# Substitutions in a nanobody against a putative addiction module antidote protein

The target is a putative addiction module antidote protein from Pseudoduganella aquatica.

Target sequence: MKIQLTEWDGSRYLQTREDVGLYLTACFTEGGSDAALLAQALDDIARSSGLAQLARESGIDAHELAQSLSPGGHPSFEAVLKLVNMLGLQFRIEPCAA

Starting nanobody, numbered sequentially along the chain: QVQLVESGGGSVQAGGSLRLSCAASGQTSGIIILGWFRQAPGKEREGVAALPTGSGNTYYADSVKGRFTVSLDNAKNTVYLQMNSLKPEDTALYYCAALAIVRGGDGSYRLFAYWGQGTQVTVSA

Predicted structure:
Amino acid sequence: MKIQLTEWDGSRYLQTREDVGLYLTACFTEGGSDAALLAQALDDIARSSGLAQLARESGIDAHELAQSLSPGGHPSFEAVLKLVNMLGLQFRIEPCAA
Amino acid sequence: QVQLVESGGGSVQAGGSLRLSCAASGQTSGIIILGWFRQAPGKEREGVAALPTGSGNTYYADSVKGRFTVSLDNAKNTVYLQMNSLKPEDTALYYCAALAIVRGGDGSYRLFAYWGQGTQVTVSA
């Protein structure tokens, strides 16, 4: 018997700020600078309890933070930078391999 | 593309144990979460257990906590589900699933969900 499977909801597995940081890092490491991938990842993060934990620990309203990451699927670069800094991460820009 | 092949299903009496395996192949470097879902006849599919590959944390449905253990063998790209103290309520078709970053048909990178065909677990009273 063959069953059509529903799409996985990755946000359920991002339960701590550490989970959020590792997920975002994996997306950049494996997906490069793909904007569509980042938007999808930020939507998963916005719905996660891991982001809510990060917001509480940072003294920021969790709903407001989540909305900044998923505004109609087009998060601002400012919102991404804020999230990266809140997670204790930083961007590095490196040349692409020849 | 990622391909998932489950094995280890079967019939056992209540209180018994089974171990399910799921071998992943294809673009496996992009896999970021591996897990198990199940679907009993006439019911919606539910998540059973999941293991994000980077964190070492594991997640379980409340109905299986303390009885089921998910683990990963990175060298074999194989995720396992050890099911102990099985109950008739655990009877279902069990699916392996992966959330992976892969290059899509349009050339962009995206998060895709991949699913196995399922392996039947039947627990008799």
């Amino acid at each position: 018997m063959k069953i059509q499977l529903t799409e996985w909801d990755g946000s359920r597995y991002l339960q701590t700020r550490e989970d959020v940081g590792l997920y975002l890092t994996a997306c950049f490491t494996e997906g490069g600078s793909d904007a569509a991938l980042l938007a999808q990842a930020l939507d998963d993060i916005a719905r996660s309890s891991g982001l809510a934990q990060l917001a509480r620990e940072s003294g920021i309203d969790a709903h407001e933070l989540a909305q900044s990451l998923s505004p109609g699927g087009h998060p601002s670069f400012e919102a991404v930078l804020k999230l990266v800094n809140m997670l204790g991460l930083q961007f590095r820009i490196e040349p692409c391999a020849a | 593309q990622v391909q998932l092949v489950e094995s280890g299903g079967g019939s056992v009496q209540a209180g018994g144990s089974l171990r399910l395996s799921c071998a992943a192949s294809g673009q496996t470097s992009g896999i970021i979460i591996l897990g198990w879902f199940r679907q009993a006849p006439g019911k919606e599919r539910e998540g059973v257990a999941a293991l994000p590959t980077g964190s070492g944390n594991t997640y379980y449905a409340d109905s299986v906590k303390g009885r089921f253990t998910v683990s990963l063998d990175n060298a074999k790209n194989t995720v396992y589900l050890q099911m102990n103290s099985l109950k008739p309520e655990d009877t279902a078709l069990y699916y392996c699933a992966a959330l992976a970053i892969v290059r899509g048909g349009d050339g962009s990178y995206r998060l895709f969900a991949y699913w196995g065909q399922g392996t039947q677990v039947t627990v008799s009273a």

All structures and all effects on binding are computed, not measured.

## 1. Positions 52 and 111

The starting design, our first reference, receives serine in place of Pro52 in CDR2 and asparagine in place of Leu111 in CDR3. Pro52 grazes target Tyr13, while Leu111 rests against target Leu37, Gln40 and Ala41.

The pair is likely a setback for predicted binding and is dropped. The variant cannot be placed reliably on the target. Losing nonpolar contact at position 111 may be responsible, but the two effects are not separated.

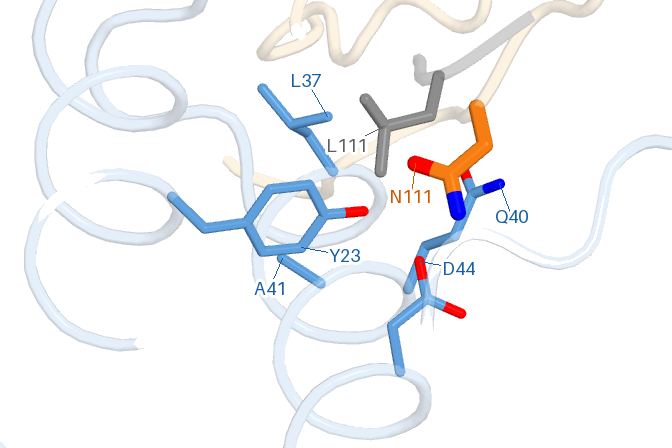
Asparagine (orange) in place of Leu111 (gray), overlaid on the earlier pose, with target Leu37, Gln40 and Ala41 (blue). In every panel, a dashed line is a polar contact in that particular model; the text counts only contacts that most of the models share.

## 2. Position 110

The binder takes phenylalanine in place of Arg110, a CDR3 residue that only brushes target Leu37.

Our calculations indicate that the substitution is roughly neutral toward complex formation, so the reference stands. The ring skims target Leu37 and Gln40, probably burying too little surface to help.

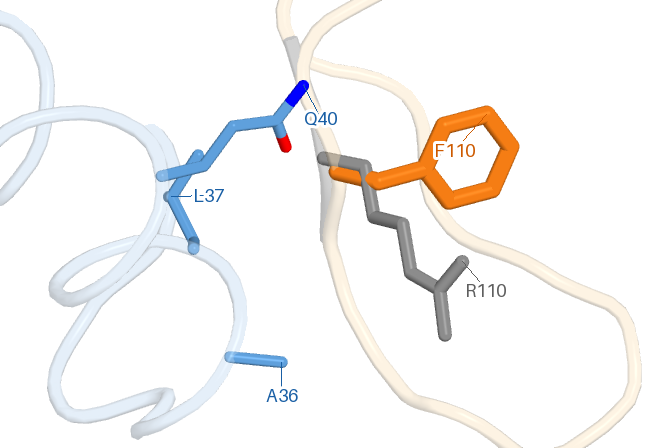
Phenylalanine in place of Arg110, near target Ala36, Leu37 and Gln40.

## 3. Position 99

This trial puts phenylalanine in place of Leu99, which lies in CDR3 against target Trp8.

The variant is predicted to be a poorer binder than the reference and is set aside. No dependable pose emerges. A rigid aromatic ring may be too bulky for the space beside the target's tryptophan.

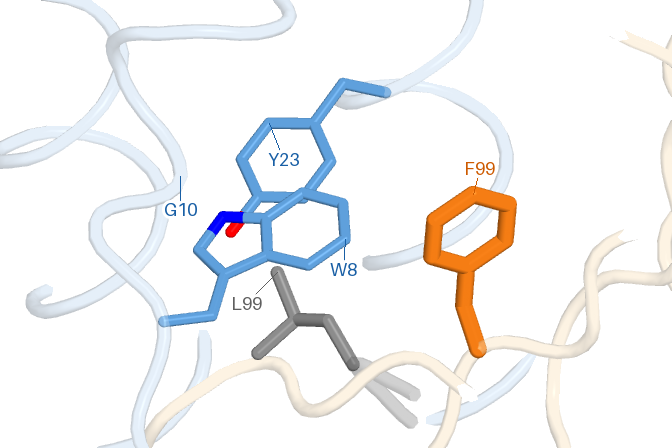
Phenylalanine in place of Leu99, near target Trp8, Gly10 and Tyr23.

## 4. Position 99

The same site receives glutamate in place of Leu99, replacing a nonpolar neighbor of target Trp8 with a charged one.

Glutamate is likely an improvement in predicted binding, and the variant becomes the reference. Glu99 keeps the contact with Trp8 and adds a hydrogen bond to it. Tryptophan's ring NH is a good donor for a carboxylate, which may explain the gain. This apparently outweighs the nearby negative charge of target Asp44 and the loss of a hydrogen bond between binder Tyr59 and target Asp19.

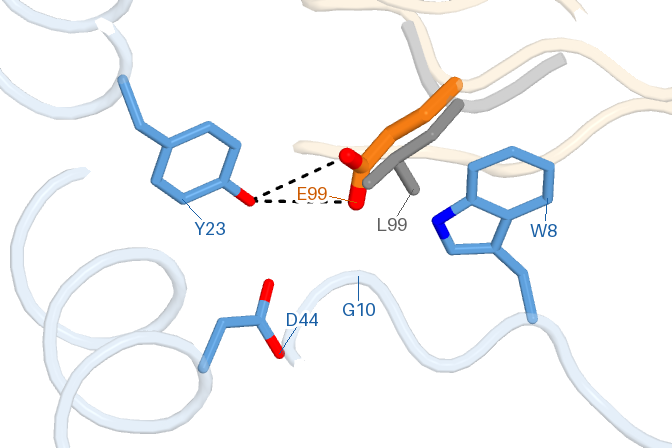
Glutamate in place of Leu99, near target Trp8, Tyr23 and Asp44.

## 5. Position 112

Tyrosine in place of Phe112 adds a hydroxyl to a CDR3 residue that has no consistent contact with the target.

The calculations suggest little effect on complex formation, and Phe112 stays. Tyrosine also fails to engage the target steadily, so its hydroxyl presumably finds no partner there.

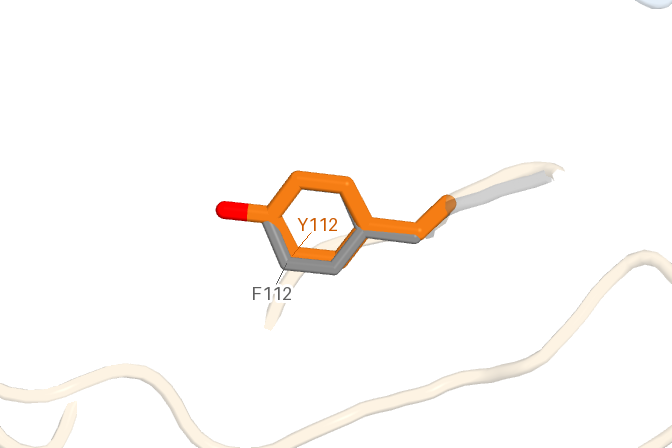
Tyrosine in place of Phe112, with no target residue close enough to show.

## 6. Positions 108 and 111

CDR3 receives asparagine in place of Ser108 and arginine in place of Leu111. Ser108 lightly touches target Asp34. Leu111 lies against target Leu37, Gln40 and Ala41, with a backbone hydrogen bond to Gln40.

The result is expected to bind far more poorly than the reference and is discarded. Its pose is uncertain. Arginine's charge may suit this partly nonpolar stretch of helix badly, although either substitution could be responsible.

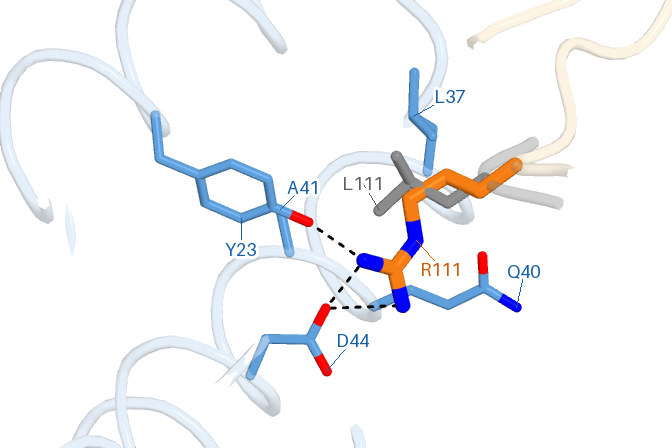
Arginine in place of Leu111, near target Leu37, Gln40 and Ala41.

## 7. Position 108

The binder carries tyrosine in place of Ser108, whose only contact is a marginal one with target Asp34.

Tyrosine is likely a large setback for modelled binding, so serine is retained. The variant has no trustworthy pose, and serine's faint contact does not explain so large an effect. A bulky residue might disturb the shape of CDR3.

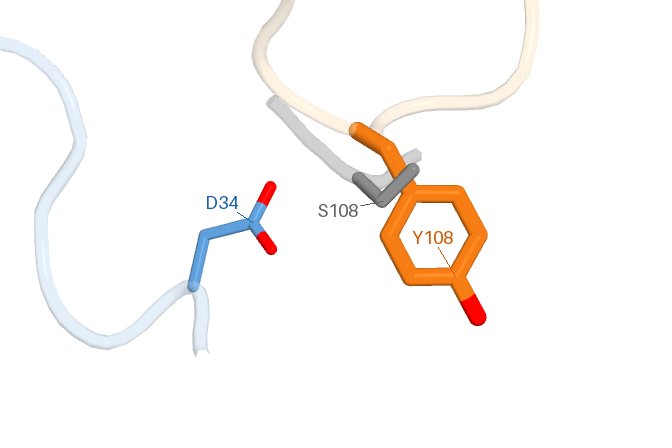
Tyrosine in place of Ser108, near target Asp34.

## 8. Positions 32 and 109

This trial combines leucine in place of Ile32 in CDR1 with threonine in place of Tyr109 in CDR3. Ile32 contacts target Tyr23. Tyr109 covers target Gly31, Asp34 and Leu37 and makes a backbone hydrogen bond to Asp34.

Our calculations indicate that the pair favors complex formation, and both substitutions enter the reference. Leu32 reaches target Ala26 as well as Tyr23. Thr109 keeps the backbone bond and adds hydrogen bonds to Asp34 and the backbone of Gly31. It gives up Leu37 in this model, and binder Ser55 leaves target Leu22. A better nonpolar fit, a well-placed hydroxyl or both could account for the gain.

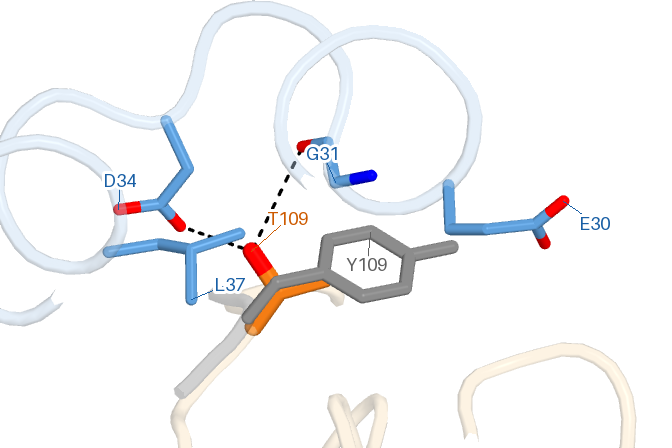
Threonine in place of Tyr109, near target Gly31, Asp34 and Leu37.

## 9. Position 99

The binder receives phenylalanine in place of Glu99. In the reference, this glutamate sits near target Asp44 and lies against target Trp8 and Tyr23, hydrogen bonding to both.

The prediction is a far poorer binder than the reference, and Glu99 stays. No reliable complex is obtained. Phenylalanine cannot replace the carboxylate's hydrogen bonds and, as in trial 3, may crowd the site.

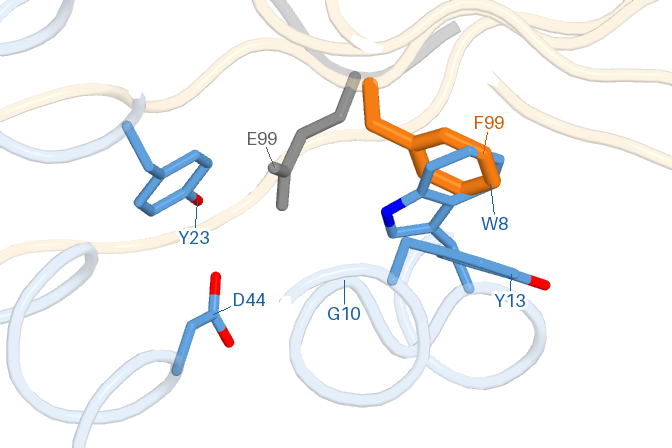
Phenylalanine in place of Glu99, overlaid on the earlier pose, near target Trp8, Tyr23 and Asp44.

## 10. Position 29

CDR1 takes asparagine in place of Ser29, which forms a hydrogen bond with target Glu30.

Asparagine is likely a large improvement in predicted binding and is carried forward. Asn29 itself only grazes Glu30, and binder Thr109 loses a hydrogen bond to target Asp34. The gains appear in CDR2, where Pro52 and Ser55 settle against target Asp19 and Asn57 hydrogen bonds to target Glu18. The local contacts do not explain the result, which may reflect a shift in how the nanobody sits.

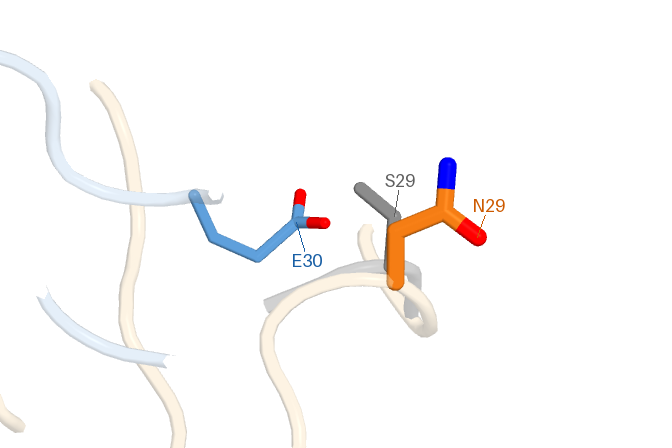
Asparagine in place of Ser29, near target Glu30.

## 11. Positions 33 and 54

The substitutions are arginine in place of Ile33 in CDR1 and lysine in place of Gly54 in CDR2. Ile33 nestles among target Trp8, Gly10, Tyr13 and Tyr23, while Gly54 scarcely reaches target Leu22.

The calculations indicate that the pair strongly disfavors complex formation, and neither is kept. Lys54 forms a salt bridge with target Glu30, but Arg33 retains only Trp8 and Tyr13. Binder Leu32 moves from Tyr23 to Glu30, and CDR2 loses contacts with target Glu18 and Asp19. The new charge pair seems unable to compensate for the disrupted packing.

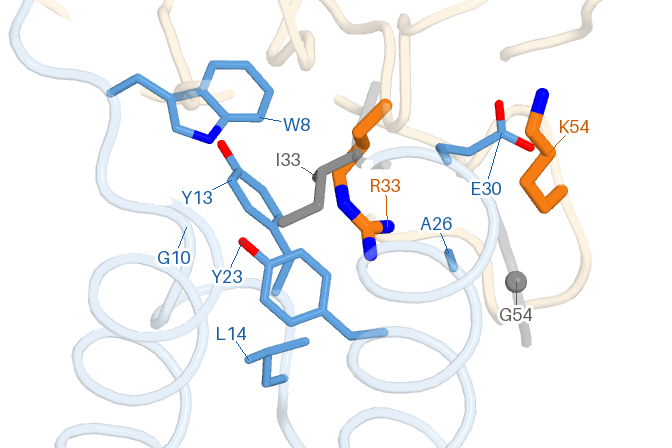
Arginine in place of Ile33 and lysine in place of Gly54, with target Trp8, Tyr13, Tyr23 and Glu30.

## 12. Position 30

Lysine in place of Gly30 adds a positive side chain where CDR1 just brushes target Glu30.

Predicted binding is on par with the reference, which is unchanged. Lys30 rests against Glu30 without a salt bridge, and binder Arg110 gains contact with target Ala36. These additions may be too exposed to water to contribute much.

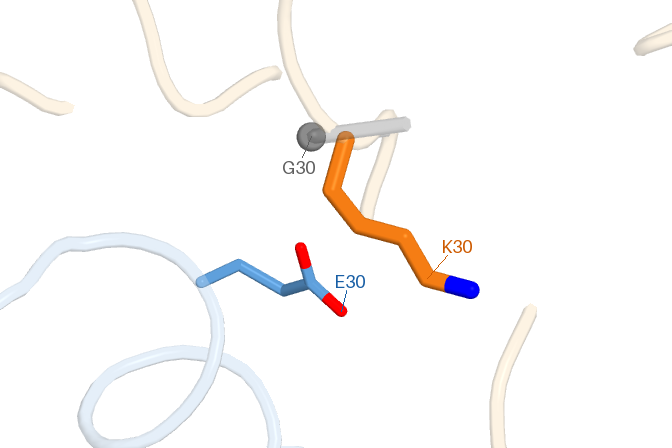
Lysine in place of Gly30, near target Glu30.

## 13. Positions 33 and 111

The binder receives valine in place of Ile33 and arginine in place of Leu111. Ile33 contacts target Trp8, Gly10, Tyr13 and Tyr23, and Leu111 contacts target Leu37, Gln40 and Ala41.

Together they are likely a major setback for computed binding and are rejected. The variant finds no convincing pose. Valine may underfill the aromatic site, and arginine again brings charge to a partly nonpolar surface, but neither effect is isolated.

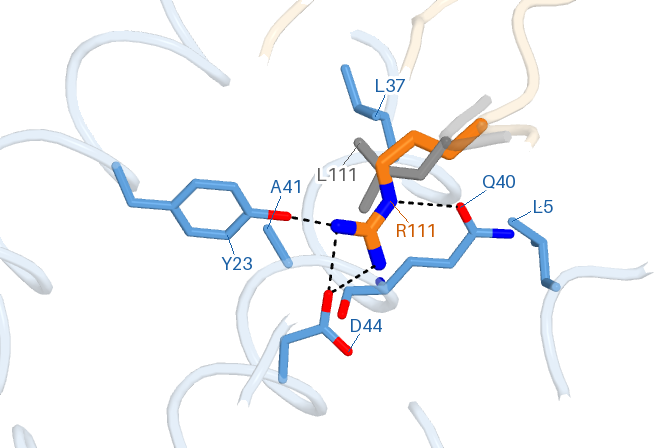
Arginine in place of Leu111, with target Leu37, Gln40, Ala41 and Asp44.

## 14. Position 32

CDR1 takes aspartate in place of Leu32, which leans on target Tyr23.

Our calculations indicate that aspartate strongly disfavors complex formation, so leucine remains. The new contacts cannot be assigned with confidence. Both isoleucine and leucine cover the tyrosine, whereas a short carboxylate probably covers less and is costly to remove from water.

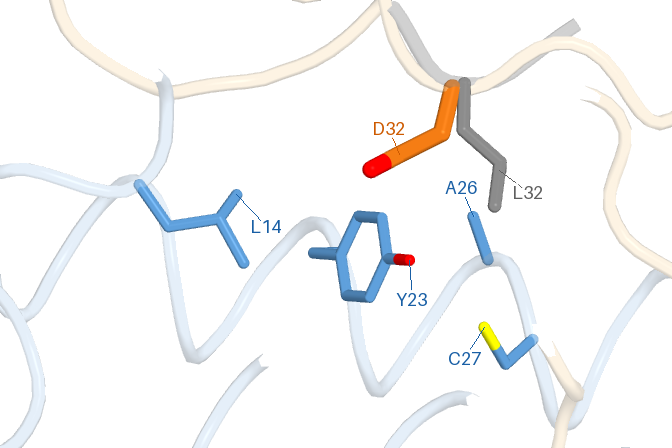
Aspartate in place of Leu32, overlaid on the earlier pose, near target Tyr23, Ala26 and Cys27.

## 15. Position 50

This trial puts methionine in place of Ala50, a CDR2 residue that sits against target Tyr13.

The variant is expected to be a much poorer binder than the reference and is dropped. Met50 reaches target Trp8 as well as Tyr13, but binder Pro52 loses its packing against target Asp19, and binder Ser55 against target Glu18 and Asp19. The longer side chain plausibly props CDR2 away from that helix.

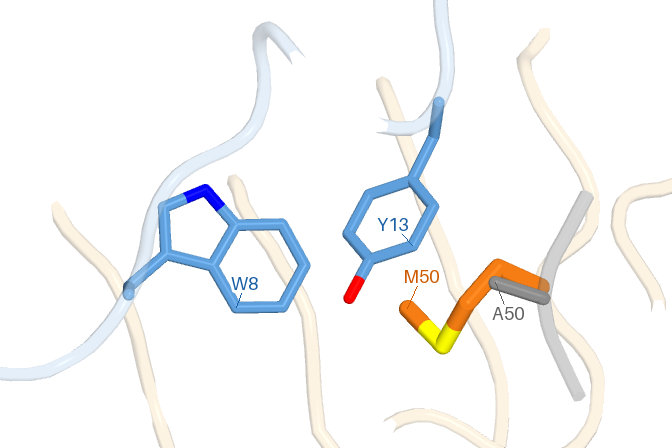
Methionine in place of Ala50, near target Trp8 and Tyr13.

## 16. Position 101

CDR3 receives arginine in place of Ile101, which fits against target Cys27, Glu30 and Leu37.

Arginine is likely a large setback for predicted binding and is not adopted. It keeps Glu30 and Leu37 and hydrogen bonds to the Glu30 backbone, but leaves Cys27. CDR2 again loses packing against target Glu18 and Asp19. A compact nonpolar side chain appears to fill this site better than a long charged one.

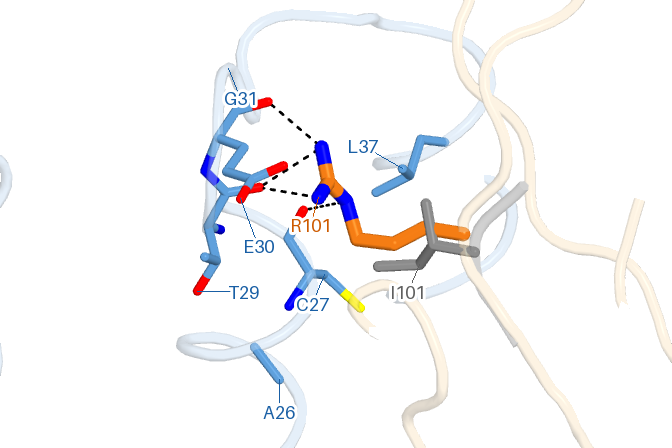
Arginine in place of Ile101, near target Cys27, Glu30 and Leu37.

## 17. Position 110

The binder carries methionine in place of Arg110, which now makes glancing contact with target Leu37 and Gln40.

By our calculations, methionine strongly disfavors complex formation, and Arg110 stays. Met110 makes the same faint contacts. Binder Thr109 regains a hydrogen bond to target Asp34, while in CDR2 Ser55 loses packing against target Glu18 and Asp19, and Asn57 loses its bond to Glu18. The effect may be indirect. Local contacts do not explain it, nor does loss of charge alone, since phenylalanine is tolerated in the starting design.

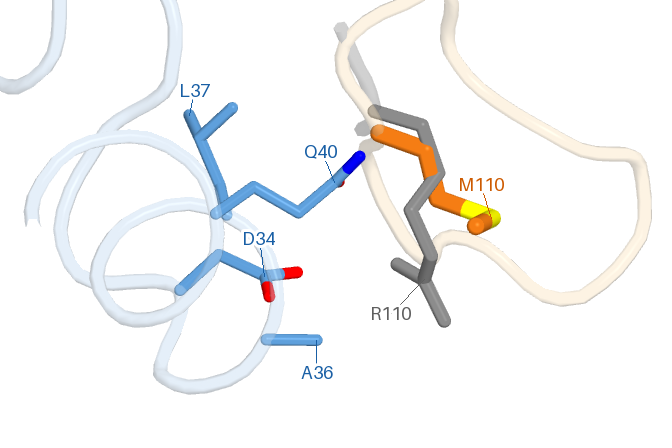
Methionine in place of Arg110, near target Asp34, Leu37 and Gln40.

## 18. Position 55

CDR2 takes glutamine in place of Ser55, which lies against target Glu18 and Asp19 and hydrogen bonds to Asp19.

This variant is predicted to bind far more poorly than the reference and is discarded. Gln55 trades those contacts for target Leu22. Binder Pro52 also leaves Asp19, and binder Ile33 loses target Gly10 and Tyr23. Glutamine is probably too long to reproduce serine's close fit.

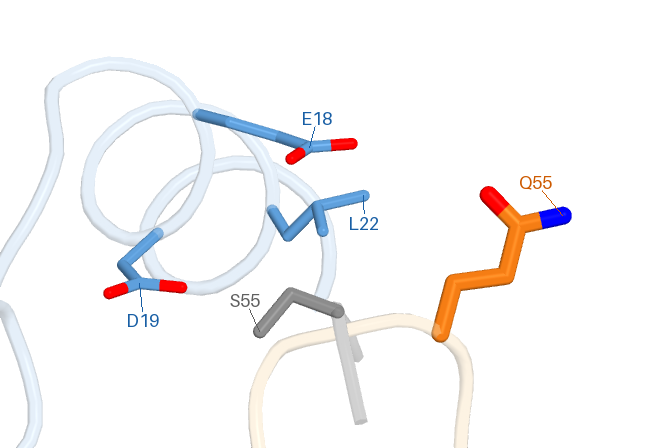
Glutamine in place of Ser55, near target Glu18, Asp19 and Leu22.

## The resulting design

The best design is the reference established in trial 10. It has asparagine in place of Ser29, leucine in place of Ile32, glutamate in place of Leu99 and threonine in place of Tyr109. Its interface is modelled with confidence, and it is predicted to bind far better than the starting nanobody.

Final sequence: QVQLVESGGGSVQAGGSLRLSCAASGQTNGILILGWFRQAPGKEREGVAALPTGSGNTYYADSVKGRFTVSLDNAKNTVYLQMNSLKPEDTALYYCAAEAIVRGGDGSTRLFAYWGQGTQVTVSA

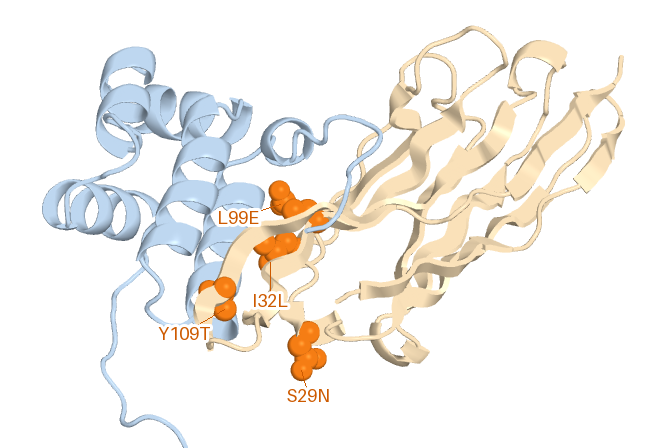
The final complex, with the target in pale blue, the binder in pale orange and the side chains that differ from the start as orange spheres.

## What the target wants from a binder

The predictions favor close packing around target Trp8, Tyr13 and Tyr23, supplied by binder Leu32, Ile33, Phe37, Ala50, Tyr59, Ala97, Ala113 and Trp115. Position 32 does best nonpolar and position 50 small. Position 99 does best with glutamate, which can hydrogen bond to the polar groups of Trp8 and Tyr23.

At target Glu18 and Asp19, the models favor a closely seated CDR2, with Pro52, a short Ser55, and hydrogen bonds from Asn57 and Tyr59. Binder Asn29 seems to assist indirectly. Around target Leu37, they favor aliphatic residues at binder positions 101 and 111, with Thr109 bonding to the target's Gly31 and Asp34. Positions 33, 109 and 111 are changed only in pairs, so their individual preferences are less certain.

The predictions argue against phenylalanine at binder position 99, bulky residues at 50, 55 and 108, and charge at 32, 101 and possibly 33 and 111. Even a peripheral position such as 110 can be sensitive. Above all, they disfavor gaining a local contact at the expense of CDR2's fit against the target's Glu18 and Asp19.